# Reading an Interface on Cytidine Deaminase, Edit by Edit

The target is cytidine deaminase from a member of the Bacteroidota; the sequence may be one domain of the protein.

Target sequence: MEEKEVKIRYTIYQTIEELSKEEQLLLEKAKIATKSAYAPYSGFNVGAAILLENGIIVTGNNQENAAYPSGLCAERVAMFAASSHYPDIPMKIIAITANSEKFEVNFPISPCGSCRQVMSEYETKQNQPMKVILMGSKGDIQVINTISGLLPFMFHADELKQKNI

Starting binder, a minibinder of 84 residues: GRERVFRLDEGFLDDFEEFVQKYGYFHNYARAIYAMARYFRENADDDEEAAREVAENVRRMFGDRFVEAYVEDGELYVVFRERR

Structure prediction before any mutation:
């Protein structure tokens, strides 16, 4: 038997002013995106904003559905739109924020596991890290330098992709 | 039916994702439940009140599939009924 470990490094900031101006703007775009989220079933509004390497910002918010599996999380909405419109431009940073209609969210909330897997696909595709910024409606801000830091045992299918044959 | 127990800690988001997908609930429910559990743990008068607040909200979300919430050894748990 052999035990192994994986170390994940992240940074906690106490105020948004500690982030770069670029990151502050990205968080504000994510917060604005929560205002048009369609979450009548959970009351939990999530917004996402992706900064591309060319400076373009693509946003998304969660879109719930009466047929529950047909809904999409904010991260997927933003990433699918970003990849669809700008398939060859790397995604530098994704900022994610959330609020609830029922209680205060004063701490960062991680993406769900399926959304982390979707995020990992695009980080792998572009072959460069994507920084993650997490914040609730207020409070501490969590920064992880890579998507792989959110999903240390992610599903890989690179061997299934067509490569230099 | 059988019961499934989840601890409301940092691992909950991953542990509950399969349950959400299996029973066709909204994909944000795991995040919503975790966030409310953390809020009530910080703001309720004691652990029993935190458990009651979580139970009240989770029951509204899941109806008859939700069984109870409780505290054991300082940890908050939610219990769900598996599909019959």
């Amino acid at each position: 038997m052999e035990e192994k470990e994986v170390k994940i490094r992240y940074t906690i900031y106490q105020t948004i002013e500690e982030l770069s101006k670029e990151e502050q703007l990205l968080l504000e775009k994510a917060k604005i995106a929560t205002k048009s989220a369609y979450a009548p079933y959970s009351g939990f509004n999530v917004g996402a904003a992706i900064l591309l390497e060319n400076g373009i910002i693509v946003t998304g918010n969660n879109q719930e559905n009466a047929a529950y599996p047909s809904g999409l999380c904010a991260e997927r909405v933003a990433m699918f739109a970003a990849s669809s419109h700008y398939p060859d431009i790397p995604m530098k940073i994704i900022a994610i924020t959330a609020n609830s209609e029922k209680f205060e969210v004063n701490f960062p909330i991680s993406p769900c596991g399926s959304c982390r897997q979707v995020m990992s696909e695009y980080e792998t595709k572009q072959n460069q890290p994507m920084k993650v910024i997490l914040m609730g409606s207020k409070g501490d801000i969590q920064v992880i330098n890579t998507i792989s830091g959110l999903l240390p045992f992610m599903f890989h299918a690179d061997e299934l992709k067509q490569k230099n044959i | 039916g059988r019961e499934r127990v989840f601890r409301l800690d940092e691992g909950f988001l991953d542990d509950f994702e399969e349950f959400v997908q299996k029973y066709g609930y909204f994909h944000n429910y795991a995040r919503a439940i975790y966030a409310m559990a953390r809020y009530f743990r910080e703001n309720a008068d004691d652990d029993e009140e935190a458990a009651r607040e979580v139970a009240e909200n989770v029951r509204r979300m899941f109806g008859d599939r939700f069984v109870e919430a409780y505290v054991e050894d300082g940890e908050l748990y939610v219990v769900f009924r598996e599909r019959r």

Every structure and outcome below is computed by a prediction model, not measured, and may not reflect real binding.

## 1. Tyrosine 25 to leucine, with arginine 38 to glutamate

Engineered into the starting design, the first lead, the paired edits tyrosine 25 to leucine and arginine 38 to glutamate are predicted to loosen binding to the target. In the lead, Tyr25 sits in the loop before helix 2 and rests against target Tyr68, while Arg38, on helix 2, lies along target Phe107. With both edits, the model settles on no trustworthy placement, so the new contacts cannot be read. Leucine is greasy but not aromatic, which may suit Tyr68 less well; the share of each edit is unknown. The current lead stays.

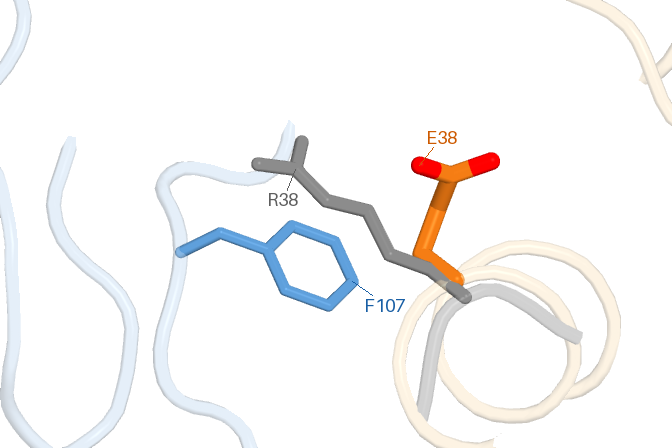
Arginine 38 to glutamate beside target Phe107, with the old side chain in gray, the new one in orange and the target in blue. Throughout, dashed lines are the polar contacts of just the one model drawn; the text goes by what most predictions agree on, which may be fewer bonds.

## 2. Glutamate 17 to asparagine, with phenylalanine 26 to lysine

Here glutamate 17 to asparagine and phenylalanine 26 to lysine are examined together. Binding to the target is predicted to be diminished by them. Glu17, on helix 1, touches target Cys112 and Ser114 and hydrogen-bonds to Ser114. Phe26, in the loop before helix 2, lies against target Tyr41, Glu64 and Tyr68. The edited candidate again has no reliable pose. A lysine might be expected to welcome the nearby acid, Glu64, so charge alone does not account for the result. The current lead is unchanged.

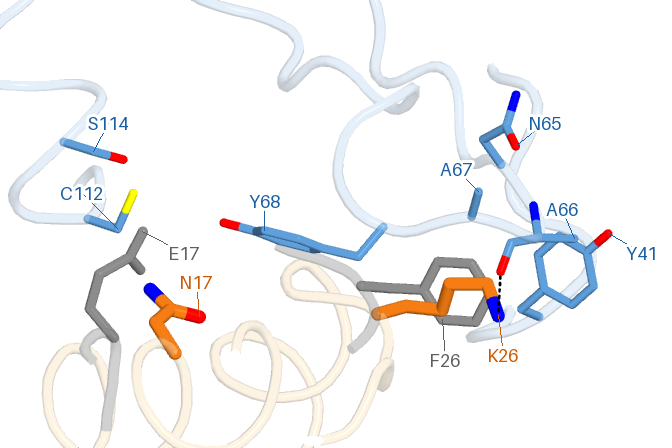
Phenylalanine 26 to lysine and glutamate 17 to asparagine, with target Tyr41, Asn65, Ala66, Ala67, Tyr68, Cys112 and Ser114.

## 3. Glutamate 17 to arginine, with tyrosine 25 to arginine

Binding with glutamate 17 to arginine and tyrosine 25 to arginine is predicted to worsen. The lead's Glu17 contacts at Cys112 and Ser114, and its Tyr25 contact at Tyr68, have no dependable counterpart in the new model. One possible reason is charge: the binder's Asp14, also on helix 1, already pairs with target Arg116, so this region may favor acid over base. The two edits are not separated, and neither is kept.

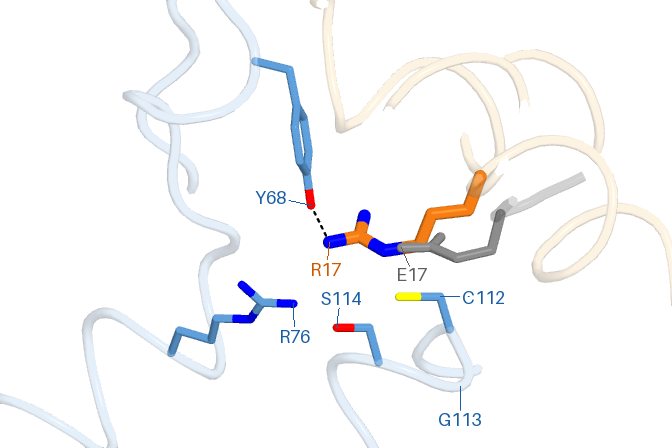
Glutamate 17 to arginine, with target Tyr68, Arg76, Cys112, Gly113 and Ser114.

## 4. Phenylalanine 26 to aspartate, with asparagine 57 to tyrosine

Engineered into the running best, the edits phenylalanine 26 to aspartate and asparagine 57 to tyrosine are predicted to tighten binding to the target. Asp26 gives up the aromatic contacts of Phe26 and sits near target Glu64, a like charge that looks unfavorable. Residue 57, on helix 3, changes the other way: asparagine has only a slight contact with target Lys102, whereas Tyr57 lies against Lys102 and Phe103 and hydrogen-bonds to the backbone of Ser42. Glu17 also gains a hydrogen bond to the backbone of Ser114. The larger, aromatic Tyr57 may outweigh the cost at 26, though the pair was tested only together. Both edits enter the current lead.

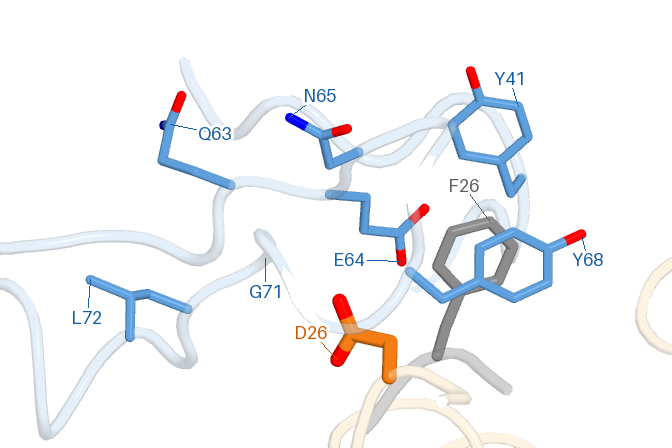
Phenylalanine 26 to aspartate, with target Tyr41, Gln63, Glu64, Asn65, Tyr68, Gly71 and Leu72.

## 5. Glutamine 21 to glutamate, with tyrosine 29 to phenylalanine

Here glutamine 21 to glutamate and tyrosine 29 to phenylalanine are examined. Binding to the target is predicted to be greatly enhanced by them. Residue 21, on helix 1, has no steady target contact before or after. Residue 29, on helix 2, keeps its contacts with target Tyr41, Ser42 and Tyr68 and adds Glu64. Phenylalanine keeps the aromatic ring and drops the hydroxyl, which may suit this largely surface-to-surface contact. Elsewhere, Asn28 loses a hydrogen bond to the backbone of Phe44, so the contacts do not fully explain so large a gain. Both edits are carried forward.

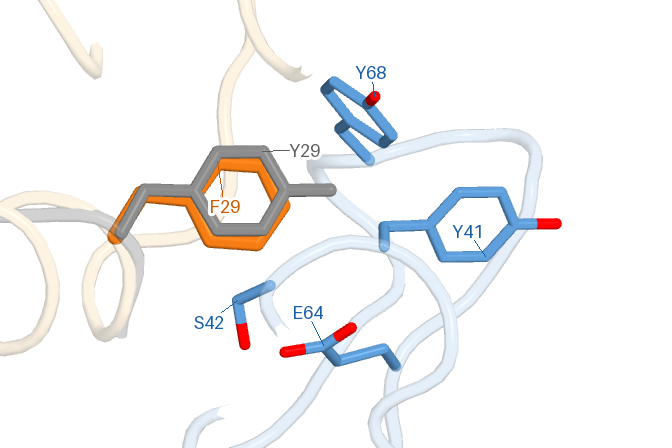
Tyrosine 29 to phenylalanine, with target Tyr41, Ser42, Glu64 and Tyr68.

## 6. Histidine 27 to asparagine, with arginine 38 to glutamate

Binding with histidine 27 to asparagine and arginine 38 to glutamate is predicted to worsen. His27, at the start of helix 2, touches target Cys112 and Ser114 and hydrogen-bonds to Ser114. Asn27 keeps the hydrogen bond and the Cys112 contact but no longer rests against Ser114, perhaps because it is smaller. Glu38 still lies along Phe107. Leu13 loses Ser110 and Asp26 loses Gly71, so the harm is spread out and cannot be assigned to one edit. The current lead remains.

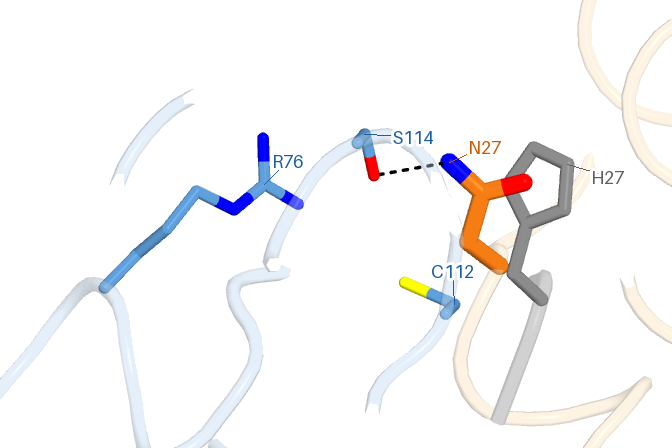
Histidine 27 to asparagine, with target Arg76, Cys112 and Ser114.

## 7. Aspartate 26 to glutamate, with tyrosine 57 to asparagine

Engineered into the running best, aspartate 26 to glutamate and tyrosine 57 to asparagine are predicted to loosen binding to the target severely. Glu26 keeps Gly71 and gains Tyr68. Asn57 hydrogen-bonds to Lys102 but loses the contact with Phe103 and the hydrogen bond to the backbone of Ser42. Asn28 picks up several hydrogen bonds, yet they do not rescue the candidate. The loss of Tyr57's aromatic surface is a plausible contributor, not a proven one. Neither edit is kept.

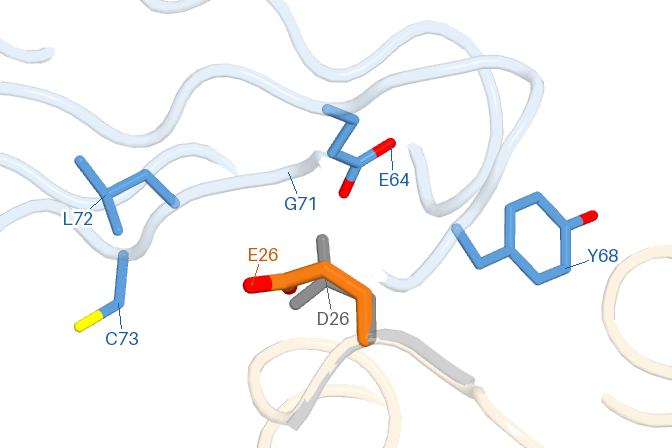
Aspartate 26 to glutamate, in the candidate with asparagine 57, with target Glu64, Tyr68, Gly71, Leu72 and Cys73.

## 8. Aspartate 26 to glutamate, with methionine 61 to leucine

Here aspartate 26 to glutamate is examined with methionine 61 to leucine. Binding to the target is predicted to be diminished by the pair. Glu26 again reaches Tyr68 and Gly71. On helix 3, Met61 touches Ser42, and its backbone hydrogen-bonds to target Tyr68; Leu61 touches Tyr41 and Ser42, but that hydrogen bond is gone. Phe29 also loses Glu64, and Arg31 loses Phe44. These scattered losses fit the outcome without isolating a cause. The current lead stands.

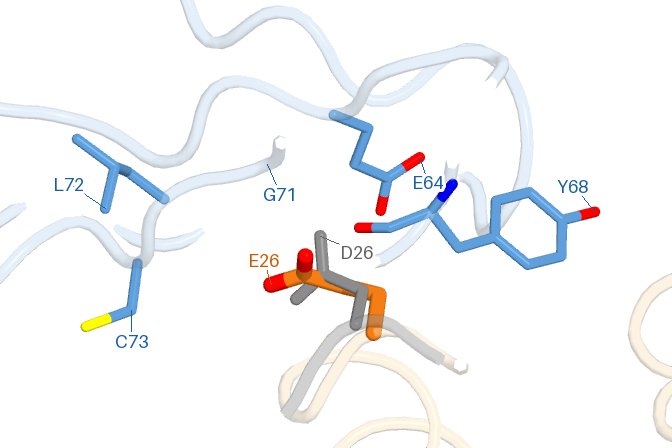
Aspartate 26 to glutamate, in the candidate with leucine 61, with target Glu64, Tyr68, Gly71, Leu72 and Cys73.

## 9. Asparagine 28 to serine, with tyrosine 57 to tryptophan

Binding with asparagine 28 to serine and tyrosine 57 to tryptophan is predicted to worsen sharply. Asn28, on helix 2, makes only light contact with target Phe44, Val46, Asn62 and Glu64; the smaller Ser28 keeps just Glu64. Trp57 remains aromatic and touches Ser42 and Lys102, but it loses Phe103 and the hydrogen bond to the backbone of Ser42. Tryptophan's greater size may fit poorly where tyrosine is accommodated. The edits stay unseparated, and the current lead is retained.

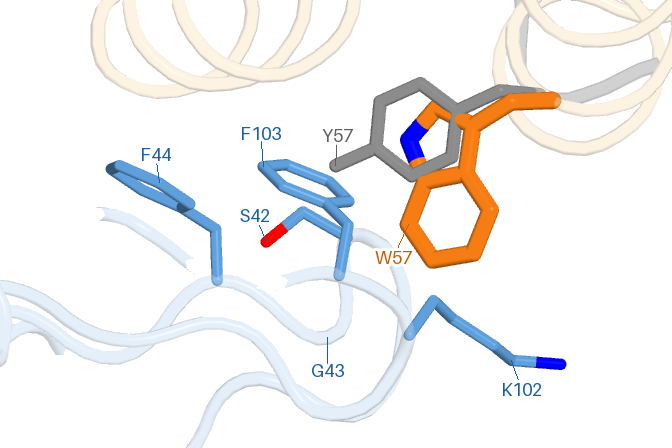
Tyrosine 57 to tryptophan, with target Ser42, Gly43, Phe44, Lys102 and Phe103.

## 10. Leucine 13 to alanine, with methionine 36 to glutamate

Engineered into the running best, leucine 13 to alanine and methionine 36 to glutamate are predicted to loosen binding to the target. Leu13, on helix 1, rests against Ser110; Ala13, being smaller, has no steady contact. On helix 2, residue 36 touches Phe103 in either form, though glutamate puts a charge beside an aromatic ring. The salt bridge from neighboring Asp14 to target Arg116 is also lost. Either edit could contribute, and neither is adopted.

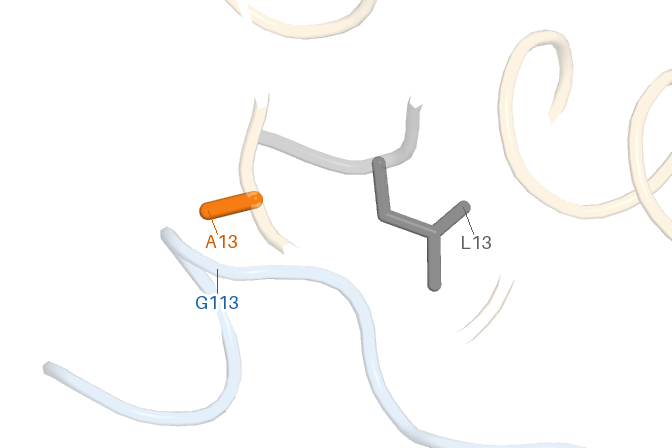
Leucine 13 to alanine, with target Gly113 and the old binder laid onto the new pose.

## 11. Methionine 36 to alanine, with arginine 83 to aspartate

Here methionine 36 to alanine and arginine 83 to aspartate are examined. Binding to the target is predicted to be enhanced by them. Ala36 keeps the contact with Phe103 using a much smaller, still nonpolar side chain. Residue 83, near the end of the chain, has no steady target contact in either form. His27 loses its hydrogen bond to Ser114 and Phe29 loses Glu64, so the listed contacts do not explain the gain. Both edits join the current lead.

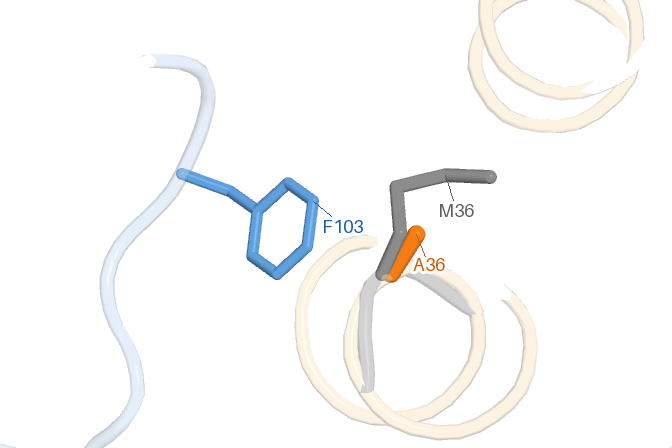
Methionine 36 to alanine, with target Phe103.

## 12. Leucine 13 to arginine, with phenylalanine 29 to leucine

Binding with leucine 13 to arginine and phenylalanine 29 to leucine is predicted to worsen greatly. Arg13 loses Ser110, and the salt bridge between Asp14 and Arg116 disappears. Leu29 keeps Ser42 but loses Tyr68, perhaps because it has no aromatic ring to offer. New hydrogen bonds from Glu17 and Asn28 do not compensate. The damage cannot be divided between the edits, and the current lead holds its place.

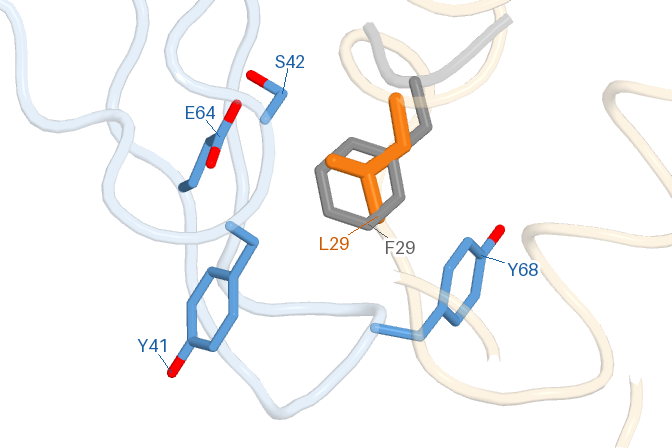
Phenylalanine 29 to leucine, with target Tyr41, Ser42, Glu64 and Tyr68.

## 13. Glutamate 17 to asparagine, with arginine 31 to aspartate

Engineered into the running best, glutamate 17 to asparagine and arginine 31 to aspartate are predicted to loosen binding to the target. Asn17 keeps its hydrogen bond to the backbone of Ser114 but loses Gly113. Arg31, on helix 2, touches Phe44, Val46 and Ile109 and forms a salt bridge with target Glu75. Asp31 loses Val46 and that salt bridge, as expected when the charge is reversed opposite an acid. This is a likely contributor, though the edits came together. The current lead is unchanged.

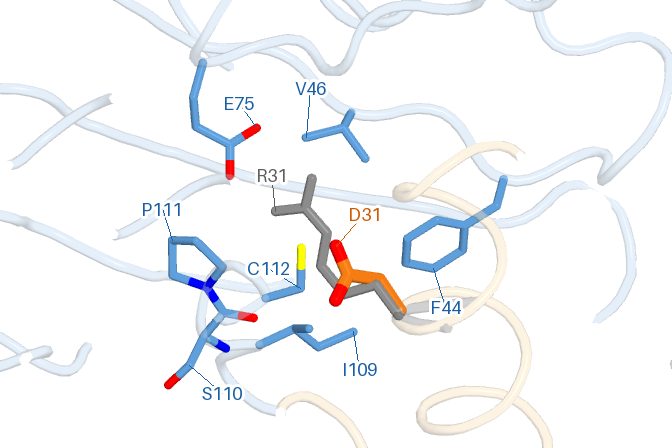
Arginine 31 to aspartate, with target Phe44, Val46, Glu75, Ile109, Ser110, Pro111 and Cys112.

## 14. Phenylalanine 29 to histidine, with phenylalanine 40 to leucine

Here phenylalanine 29 to histidine and phenylalanine 40 to leucine are examined. Binding to the target is predicted to be diminished by them. His29 gains a hydrogen bond to Glu64 and keeps Tyr68, but loses Ser42. Residue 40, on helix 2, touches Phe103 in both forms. Histidine's greater polarity may suit this spot less than phenylalanine's, even with the added hydrogen bond. Leu13 and His27 also lose contacts, with Ser110 and Ser114. Neither edit is carried forward.

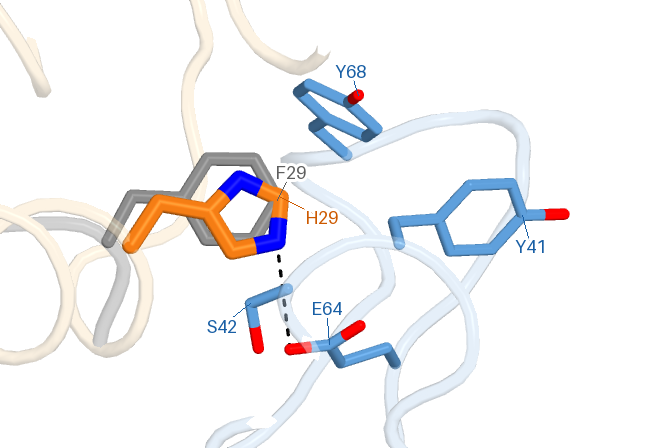
Phenylalanine 29 to histidine, with target Tyr41, Ser42, Glu64 and Tyr68.

## 15. Histidine 27 to glutamine, with asparagine 28 to isoleucine

Binding with histidine 27 to glutamine and asparagine 28 to isoleucine is predicted to worsen severely. Gln27 keeps Cys112 but loses Ser114. Ile28 makes fuller contact than asparagine, touching Phe44, Val46, Asn62 and Glu64, while Arg31 loses Phe44. More contact at 28 therefore does not bring a better prediction; a nonpolar side chain beside polar Asn62 and Glu64 may be part of the reason. The current lead is kept.

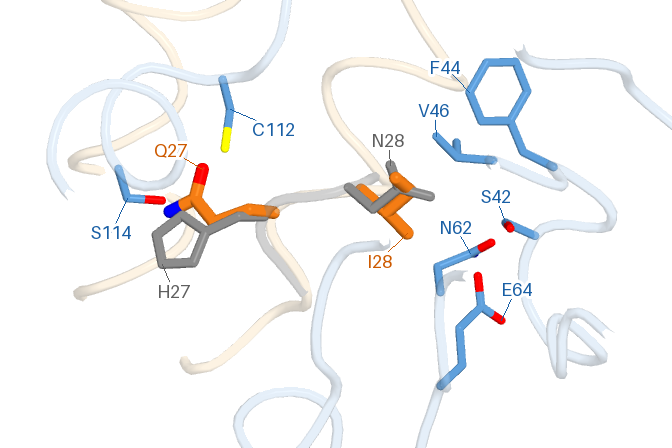
Asparagine 28 to isoleucine and histidine 27 to glutamine, with target Ser42, Phe44, Val46, Asn62, Glu64, Cys112 and Ser114.

## The best design and what this target wants

The best design overall is the candidate from section 11, predicted to be far better than the start. It carries aspartate 26, tyrosine 57, glutamate 21, phenylalanine 29, alanine 36 and aspartate 83.

Final binder sequence: GRERVFRLDEGFLDDFEEFVEKYGYDHNFARAIYAAARYFRENADDDEEAAREVAEYVRRMFGDRFVEAYVEDGELYVVFREDR

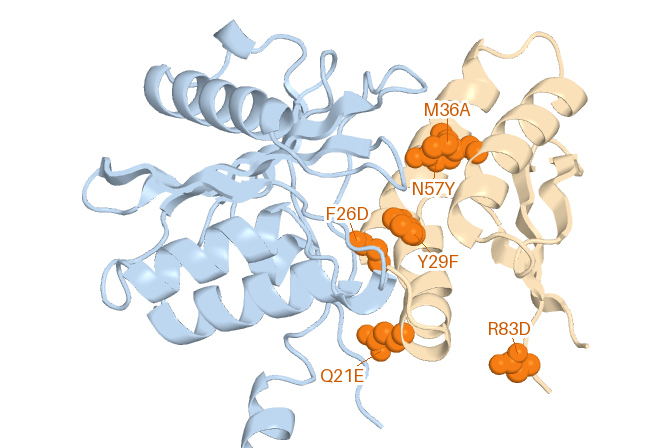
The whole final complex, with the target in pale blue, the binder in pale orange and the side chains that differ from the start as orange spheres.

The predictions favor a binder whose helix 2 carries much of the interface. Position 29 appears to want phenylalanine: tyrosine ranks lower, and leucine and histidine both appear in weaker candidates. Position 31 favors arginine, which can pair with target Glu75. Position 36 favors a small, nonpolar side chain against Phe103, with glutamate a poor choice. Histidine at 27 and asparagine at 28 are best left alone, since every replacement tried accompanies a decline. The same holds for arginine 38, although its contact with Phe107 does not explain why.

On helix 1, leucine 13 and glutamate 17 are favored, beside Asp14 and its salt bridge to Arg116. On helix 3, position 57 favors tyrosine over asparagine or the bulkier tryptophan, and methionine 61 is worth keeping. In the loop, tyrosine 25 suits Tyr68, while aspartate 26 is favored despite its closeness to Glu64, a puzzle the contacts leave open.

What to avoid is reversing charge opposite Glu75, trimming leucine 13, or trading aromatic rings at 25, 29 and 57 for nonaromatic side chains. Nearly all these lessons rest on paired edits, so each is a lead for single-edit tests, not a settled rule.